Biochemist: The target is an LppP/LprE family lipoprotein from Actinomycetes.

Target sequence: MDFEWAPEQAELENYDNCAALSWILITARGGTVSTPWQIILFHQGEFIGTATYTSFGFYPNVSRIDDASIEVDYRYPLEGEGNAGASGSAISTFTYDEATGEVIHAGEFPPTQ

Starting minibinder sequence: MVKIKIKNAGSEEWTEIEAETEKEFLRGIAAFIVEAQEKGETLIVKVDDEEYELSPEEFLEFNREMIKELNQ

Predicted starting complex, target first:
């Protein structure tokens, strides 16, 4: 157990029970720059899962594309940077697919280290 | 208002959640959702002294019911 999730630090402002896709951000207690973050996804107020199976160590910059789609800029350290560095960028999109009821991922995740 | 007890399947300790709004409920369950997802564990909830072990599909239905209750 590397950390404890901190619900009191969750960011709830983008939850929207009218949207085909909306989200909540949660982070772990401890407060470093590399503290894990996870994105929790909702369809019209119903929980549908997390954006990824595992969490990532930097604040994910989430932007809404449209009612059913978001873009996430995952940051990560480039080779030679310390864990406080975050010059790397991996762009993902997540789209709620009405036909299947599933979230479709496209793009990249941070490289495995 | 919704009152439940929840824990991850691997835990021995129940957490009480009491929420009057959707956001309060979601803030209450967020840590359990993420931990269950990462560990591949089910969630265990207790509502009115009835205990339910929730698969991912069952959790979606449970969440829907709680949100409906909070919106009435």
């Amino acid at each position: 157990m590397d950390f404890e999730w901190a619900p009191e630090q969750a960011e709830l402002e983008n939850y929207d029970n009218c949207a085909a896709l909306s989200w909540i951000l949660i982070t772990a207690r401890g407060g470093t720059v590399s503290t894990p973050w996870q994105i929790i996804l909702f369809h019209q107020g119903e929980f549908i899962g997390t954006a990824t199976y595992t969490s990532f160590g930097f604040y994910p910059n989430v932007s809404r594309i449209d009612d059913a789609s978001i873009e996430v800029d995952y940051r990560y350290p480039l080779e030679g940077e310390g864990n406080a560095g975050a010059s790397g960028s991996a762009i993902s999109t997540f789209t709620y697919d009405e036909a299947t009821g599933e979230v479709i991922h496209a793009g990249e995740f941070p490289p495995t280290q | 208002m919704v009152k439940i007890k929840i824990k991850n399947a691997g835990s021995e300790e129940w957490t009480e959640i009491e929420a009057e709004t959707e956001k309060e409920f979601l803030r209450g369950i967020a840590a359990f959702i993420v931990e269950a997802q990462e560990k591949g564990e089910t969630l265990i909830v207790k509502v009115d002294d009835e205990e339910y072990e929730l698969s991912p599909e069952e959790f979606l239905e449970f969440n829907r019911e709680m949100i409906k209750e909070l919106n009435q």

Structural biologist: Every structure and outcome here is predicted, and none is measured.

Biochemist: The binder's Val34 rests against target Trp5, Gln38 and Ile40, its Glu38 hydrogen-bonds to Tyr53 and Ser55, and its Phe59 touches Phe47. Are V34F, E38L and F59L favourable together?

Structural biologist: No, they are predicted to be strongly unfavourable. No reliable bound arrangement emerges. Phenylalanine may crowd its site, and leucine cannot form side-chain hydrogen bonds, but the effects are inseparable. The starting design remains the template.

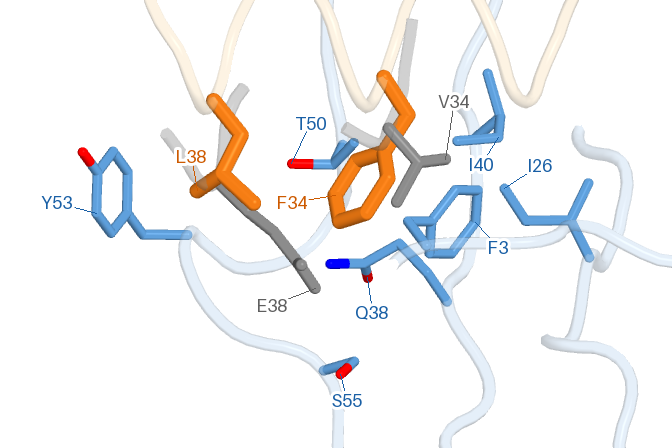
V34F and E38L near target Gln38, Ile40 and Tyr53, with old side chains gray, new ones orange and target residues blue. Here and below, any dashes link polar atoms that lie close in one sampled model; the discussion ignores those that don't recur across predictions.

Biochemist: Binder Gln37 hydrogen-bonds to target Thr50, beside Glu38's bonds to Tyr53 and Ser55. With Q37D and E38Q, is binding up, down or flat?

Structural biologist: Flat, by prediction, so the template stays. Asp37 touches target Phe47, and the new glutamine bonds to Tyr53's backbone. These polar contacts seem exchangeable.

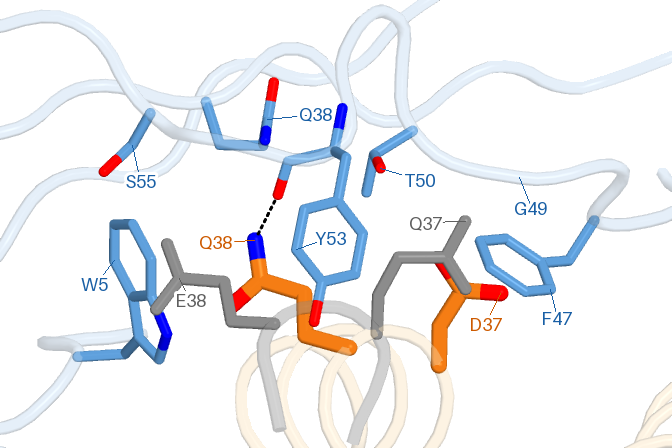
Q37D and E38Q near target Phe47, Thr50 and Tyr53.

Biochemist: Binder Leu26 nestles against target Tyr15, Ile24 and Phe42, and Ile33 against Phe47. Do L26G and I33V hurt or help?

Structural biologist: They hurt predicted binding badly, leaving no trustworthy complex. Both remove nonpolar surface, and glycine may also destabilise the first helix.

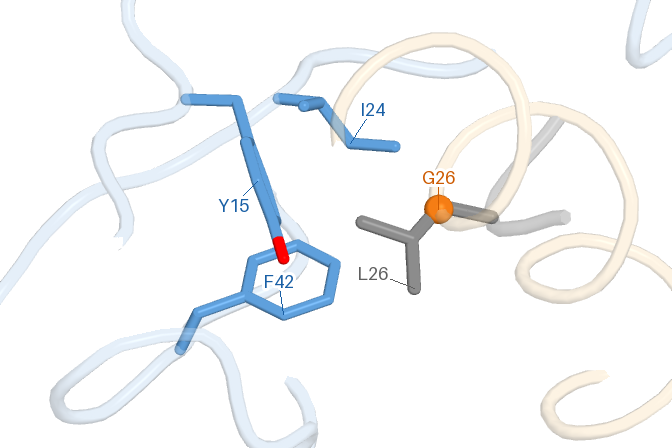
L26G near target Tyr15, Ile24 and Phe42.

Biochemist: Characterise L26Y with L60R, replacing that same leucine and the second helix's Leu60, which contacts target Phe47.

Structural biologist: Predicted binding is greatly improved, and this mutant becomes the template. Tyr26 meets target Tyr15, Phe42 and Phe47 and hydrogen-bonds to Gly45's backbone, while Arg60 only grazes the target. A ring with a polar tip plausibly suits this aromatic patch, though the pair shares the credit.

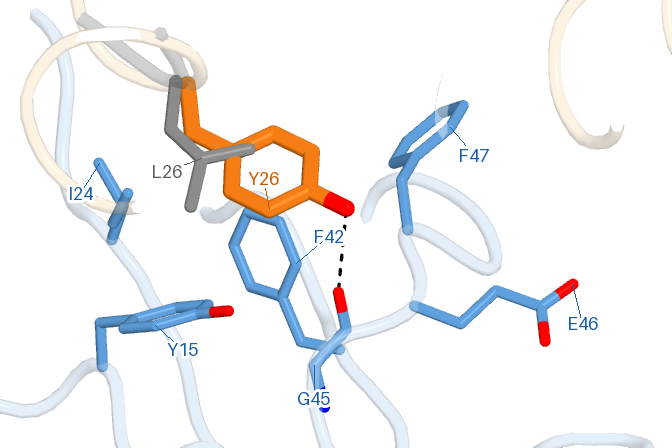
L26Y near target Tyr15, Phe42, Gly45 and Phe47.

Biochemist: Summarise the consequence of I33L, E61K and R64K. Binder Ile33 touches target Phe47, Glu61 has no lasting partner, and Arg64 forms a salt bridge with target Glu46.

Structural biologist: Modelled binding is enhanced, so all three are carried forward. Leu33 and Lys64 keep those contacts, and Lys61 makes no steady one. Binder Glu35 and Glu38 gain target Trp5 and Gln38 respectively, while hydrogen bonds to Thr50 and Ser55 disappear. That exchange doesn't clearly explain the gain.

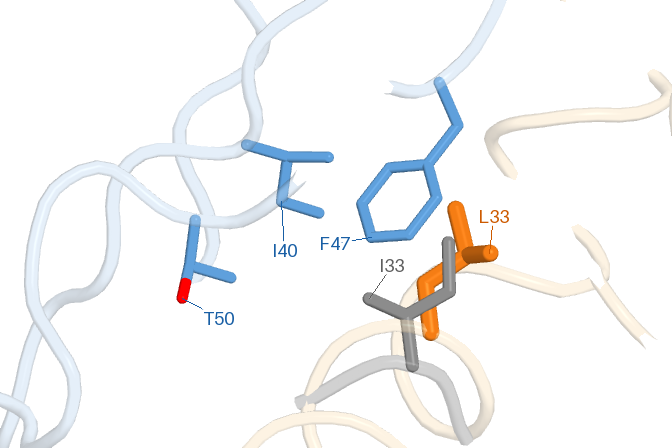
I33L near target Ile40, Phe47 and Thr50.

Biochemist: Would you keep or drop Y26L, V34L and E38Q? Binder Tyr26 bonds to target Gly45, Val34 sits by Trp5 and Ile40, and Glu38 bonds to target Gln38.

Structural biologist: Drop them; predicted binding suffers. Leu34 reaches target Ile26, but the Gly45 and Gln38 bonds go. Binder Arg27 gains backbone partners on the target, apparently without compensating.

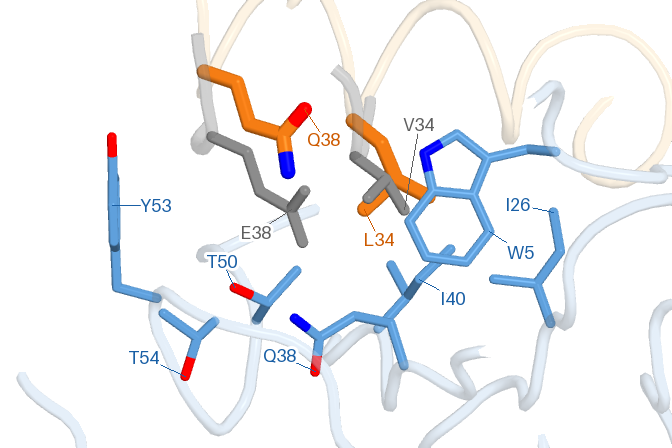
V34L and E38Q near target Trp5, Ile26 and Gln38.

Biochemist: Is Y26L favourable with R60I and K64Y? Besides Tyr26's aromatic patch, this involves Arg60's contact with target Phe47 and Lys64's bridge to target Glu46.

Structural biologist: No, the prediction is very unfavourable. Ile60 still touches Phe47, and Tyr64 lies against Gly45 and Glu46. Losing both the Gly45 hydrogen bond and the salt bridge probably outweighs that packing.

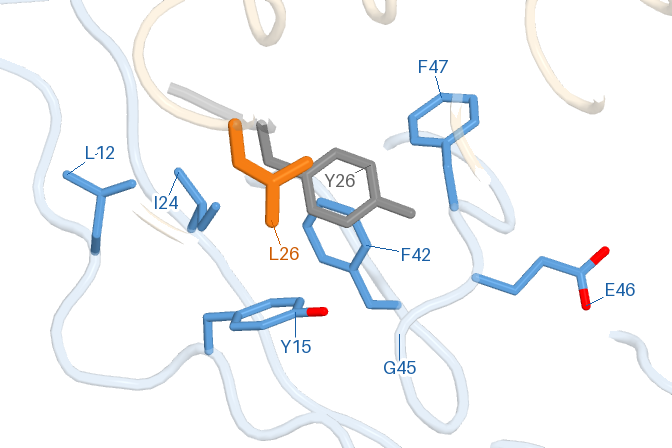
Y26L near target Tyr15, Phe42 and Gly45.

Biochemist: Up, down or flat for D49G, N63E and K64R? Binder Asp49, in a loop, and Asn63 lack steady contacts, while Lys64 pairs with target Glu46.

Structural biologist: Down, as computed. Arg64 touches Glu46 without bridging, Glu63 skims target Phe47, and Tyr26 loses its Gly45 bond. Arginine makes the bridge in the starting design, so the neighbouring new acid or a looser loop may be responsible.

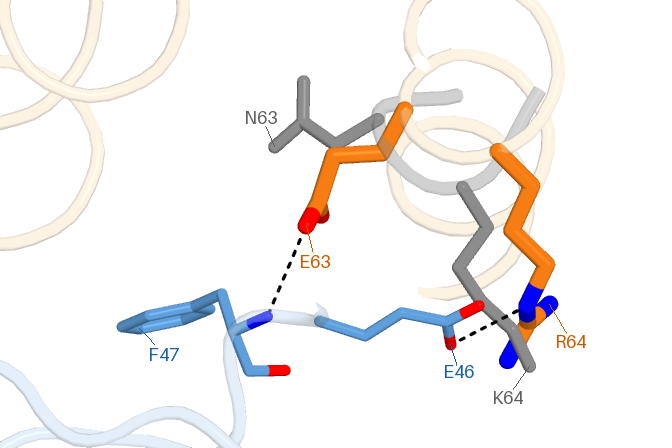
K64R and N63E near target Glu46 and Phe47.

Biochemist: Binder Lys23 lies against target Leu12 and Tyr15, Val34 against Trp5, Gln38 and Ile40, and Gln37 against Thr50. Do K23L, V34A and Q37G hurt or help?

Structural biologist: Neither, in the model, and the template stands. Leu23 keeps both partners, Ala34 keeps only Trp5, and Gly37's backbone bonds to Thr50. New packing by binder Leu33 and Ala36 may offset the trimming.

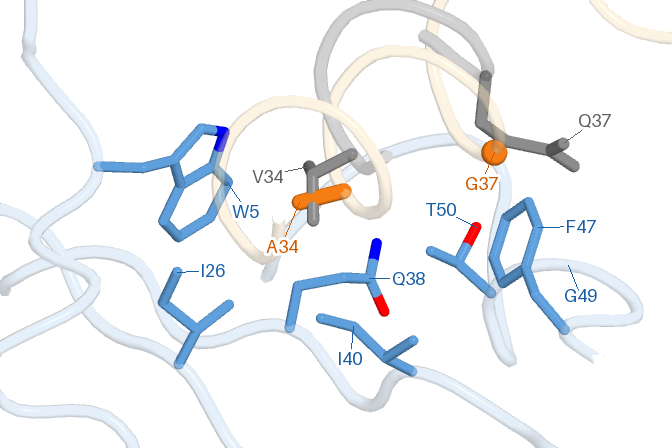
V34A and Q37G near target Trp5, Ile40 and Thr50.

Biochemist: Characterise A30L, A31L and Q37R. Binder Ala30 just brushes target Ile26 and Ile40, Ala31 touches Trp5, and Gln37 touches Thr50.

Structural biologist: Expected binding is severely impaired. Leu30 contacts target Ile24, Ile26 and Ile40, Leu31 retains Trp5, and Arg37 hardly reaches Thr50. Binder Tyr26, Val34 and Glu35 each lose a contact, suggesting that the added bulk shifts the helix.

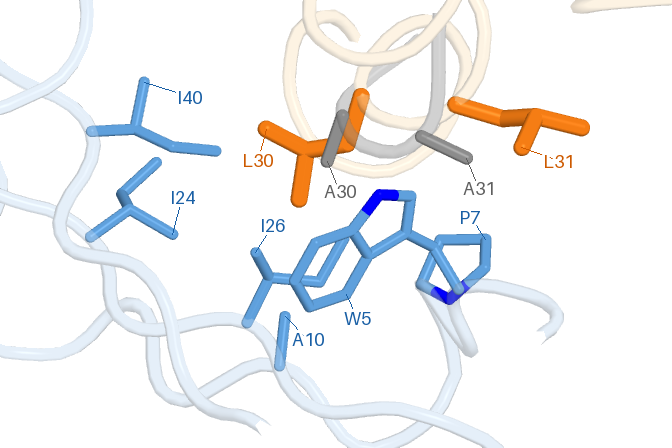
A30L and A31L near target Trp5, Ile24, Ile26 and Ile40.

Biochemist: Summarise E22F, K23I and I67T. Binder Glu22 hydrogen-bonds to target Tyr15 and Asn17, Lys23 leans on Leu12 and Tyr15, and Ile67 grazes Gly45.

Structural biologist: Predicted binding is sharply reduced, and the binder cannot be placed reliably. Phenylalanine cannot replace glutamate's hydrogen bonds, a plausible cause, although the other substitutions may contribute.

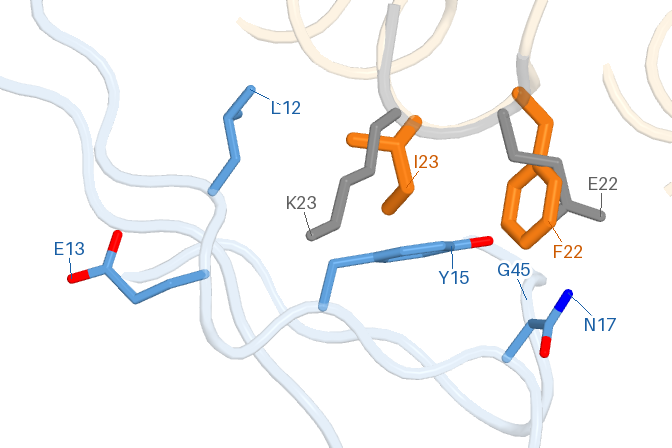
E22F and K23I, overlaid on the template's pose, near target Leu12, Tyr15 and Asn17.

Biochemist: Keep or drop E35W, E38N and K64Y? The old residues contact target Trp5, Gln38 and Glu46, respectively.

Structural biologist: Drop them; computed binding weakens. Trp35 meets target Asp2 instead, Asn38's backbone bonds to Tyr53, and Tyr64 scarcely reaches Glu46. The missing positive charge may be part of the cost.

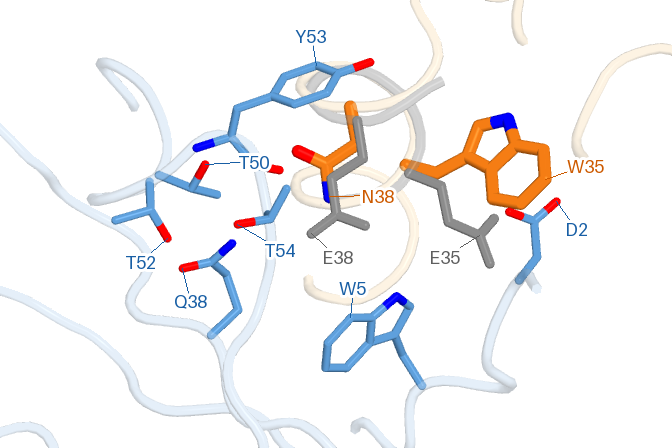
E35W and E38N near target Asp2, Trp5 and Tyr53.

Biochemist: Is E22V with A30L favourable? Binder Glu22 bonds to target Tyr15 and Asn17, and Ala30 sits lightly by Ile26 and Ile40.

Structural biologist: No, it is modelled as highly unfavourable. Val22 touches Tyr15 but makes neither bond. Leu30 again reaches three target isoleucines while binder Tyr26, Val34 and Gln37 lose contacts, so crowding may compound the polar loss.

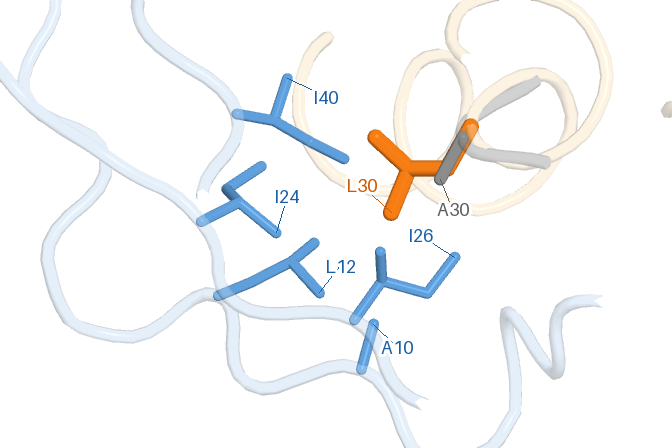
A30L near target Ile24, Ile26 and Ile40.

Biochemist: Up, down or flat for just V34L and E38Q? Both old residues contact target Gln38, and the valine also meets Trp5 and Ile40.

Structural biologist: Predicted binding is flat, so neither is adopted. Leu34 contacts target Trp5, Ile26 and Ile40, and the glutamine finds no stable partner. The earlier, weaker mutant with this pair differs only by Y26L, which isolates tyrosine's advantage.

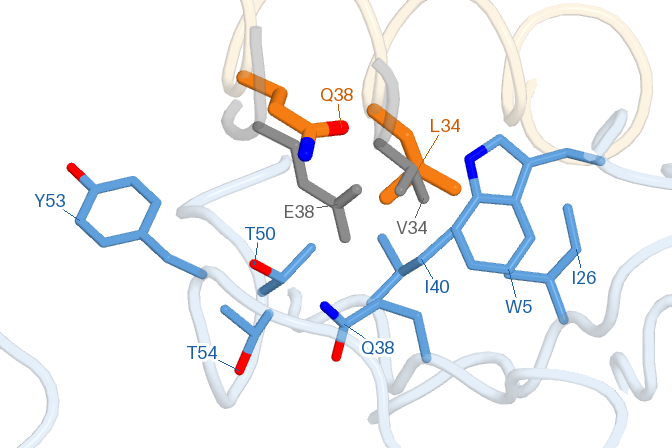
V34L and E38Q near target Trp5, Gln38 and Ile40.

Biochemist: Do E22D and K64Y hurt or help? They alter the residue bonded to target Tyr15 and Asn17, and the one paired with Glu46.

Structural biologist: They hurt, according to the prediction. Asp22 preserves both hydrogen bonds but loses packing against Asn17, and Tyr64 touches Glu46 without a salt bridge. Shorter reach, lost charge or both could matter.

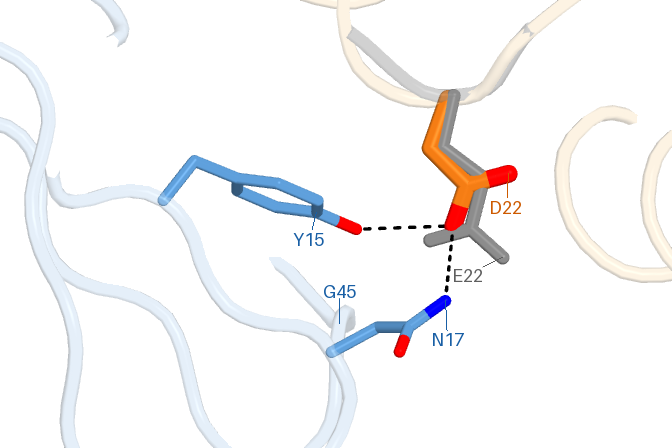
E22D near target Tyr15 and Asn17.

Biochemist: Characterise Y26L with A30I. Binder Tyr26 engages target Tyr15, Phe42 and Gly45, while Ala30 skims Ile26 and Ile40.

Structural biologist: Modelled binding is heavily impaired. Leu26 gives up the Gly45 bond, Ile30 meets the three target isoleucines, and binder Lys23, Glu35 and Glu38 lose contacts. Bulk at position 30 probably adds to the cost of removing tyrosine.

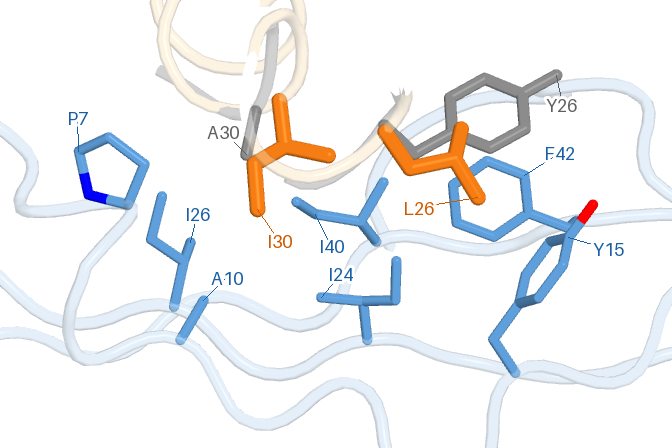
Y26L and A30I near target Tyr15, Ile24, Ile40 and Phe42.

Biochemist: Which design is best overall?

Structural biologist: The template carrying L26Y, I33L, L60R, E61K and R64K. It is predicted to bind far better than the start, with a confidently modelled interface.

Final sequence: MVKIKIKNAGSEEWTEIEAETEKEFYRGIAAFLVEAQEKGETLIVKVDDEEYELSPEEFRKFNKEMIKELNQ

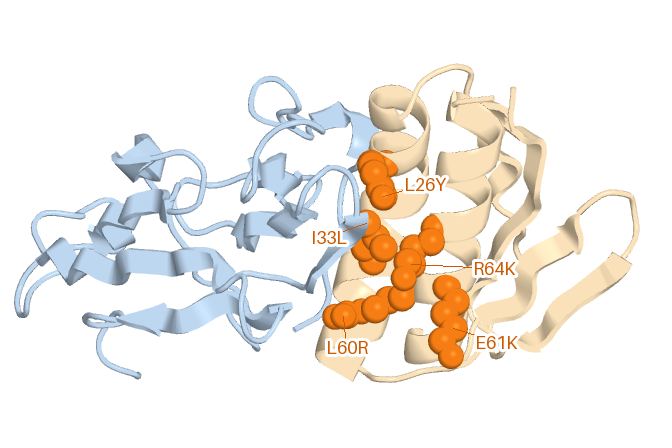
The final complex, with the target pale blue, the binder pale orange and side chains that differ from the start as orange spheres.

Biochemist: What does this target want from a binder?

Structural biologist: The predictions most clearly favour tyrosine at binder position 26, lying against target Tyr15 and Phe42 and bonding to Gly45's backbone. On evidence from combined substitutions, they also favour glutamate at 22 for target Tyr15 and Asn17, leucine at 33 for Phe47, and a positive charge at 64 for Glu46. Position 34, beside target Trp5, accepts small or medium aliphatic side chains, and 23, 37 and 38 tolerate some variation.

They disfavour mutants with glycine at 26, phenylalanine at 34, nonpolar residues at 22 or tyrosine at 64. Position 30 seems best left as alanine: every mutant that enlarges it gains hydrophobic contacts there, yet is predicted to bind far worse.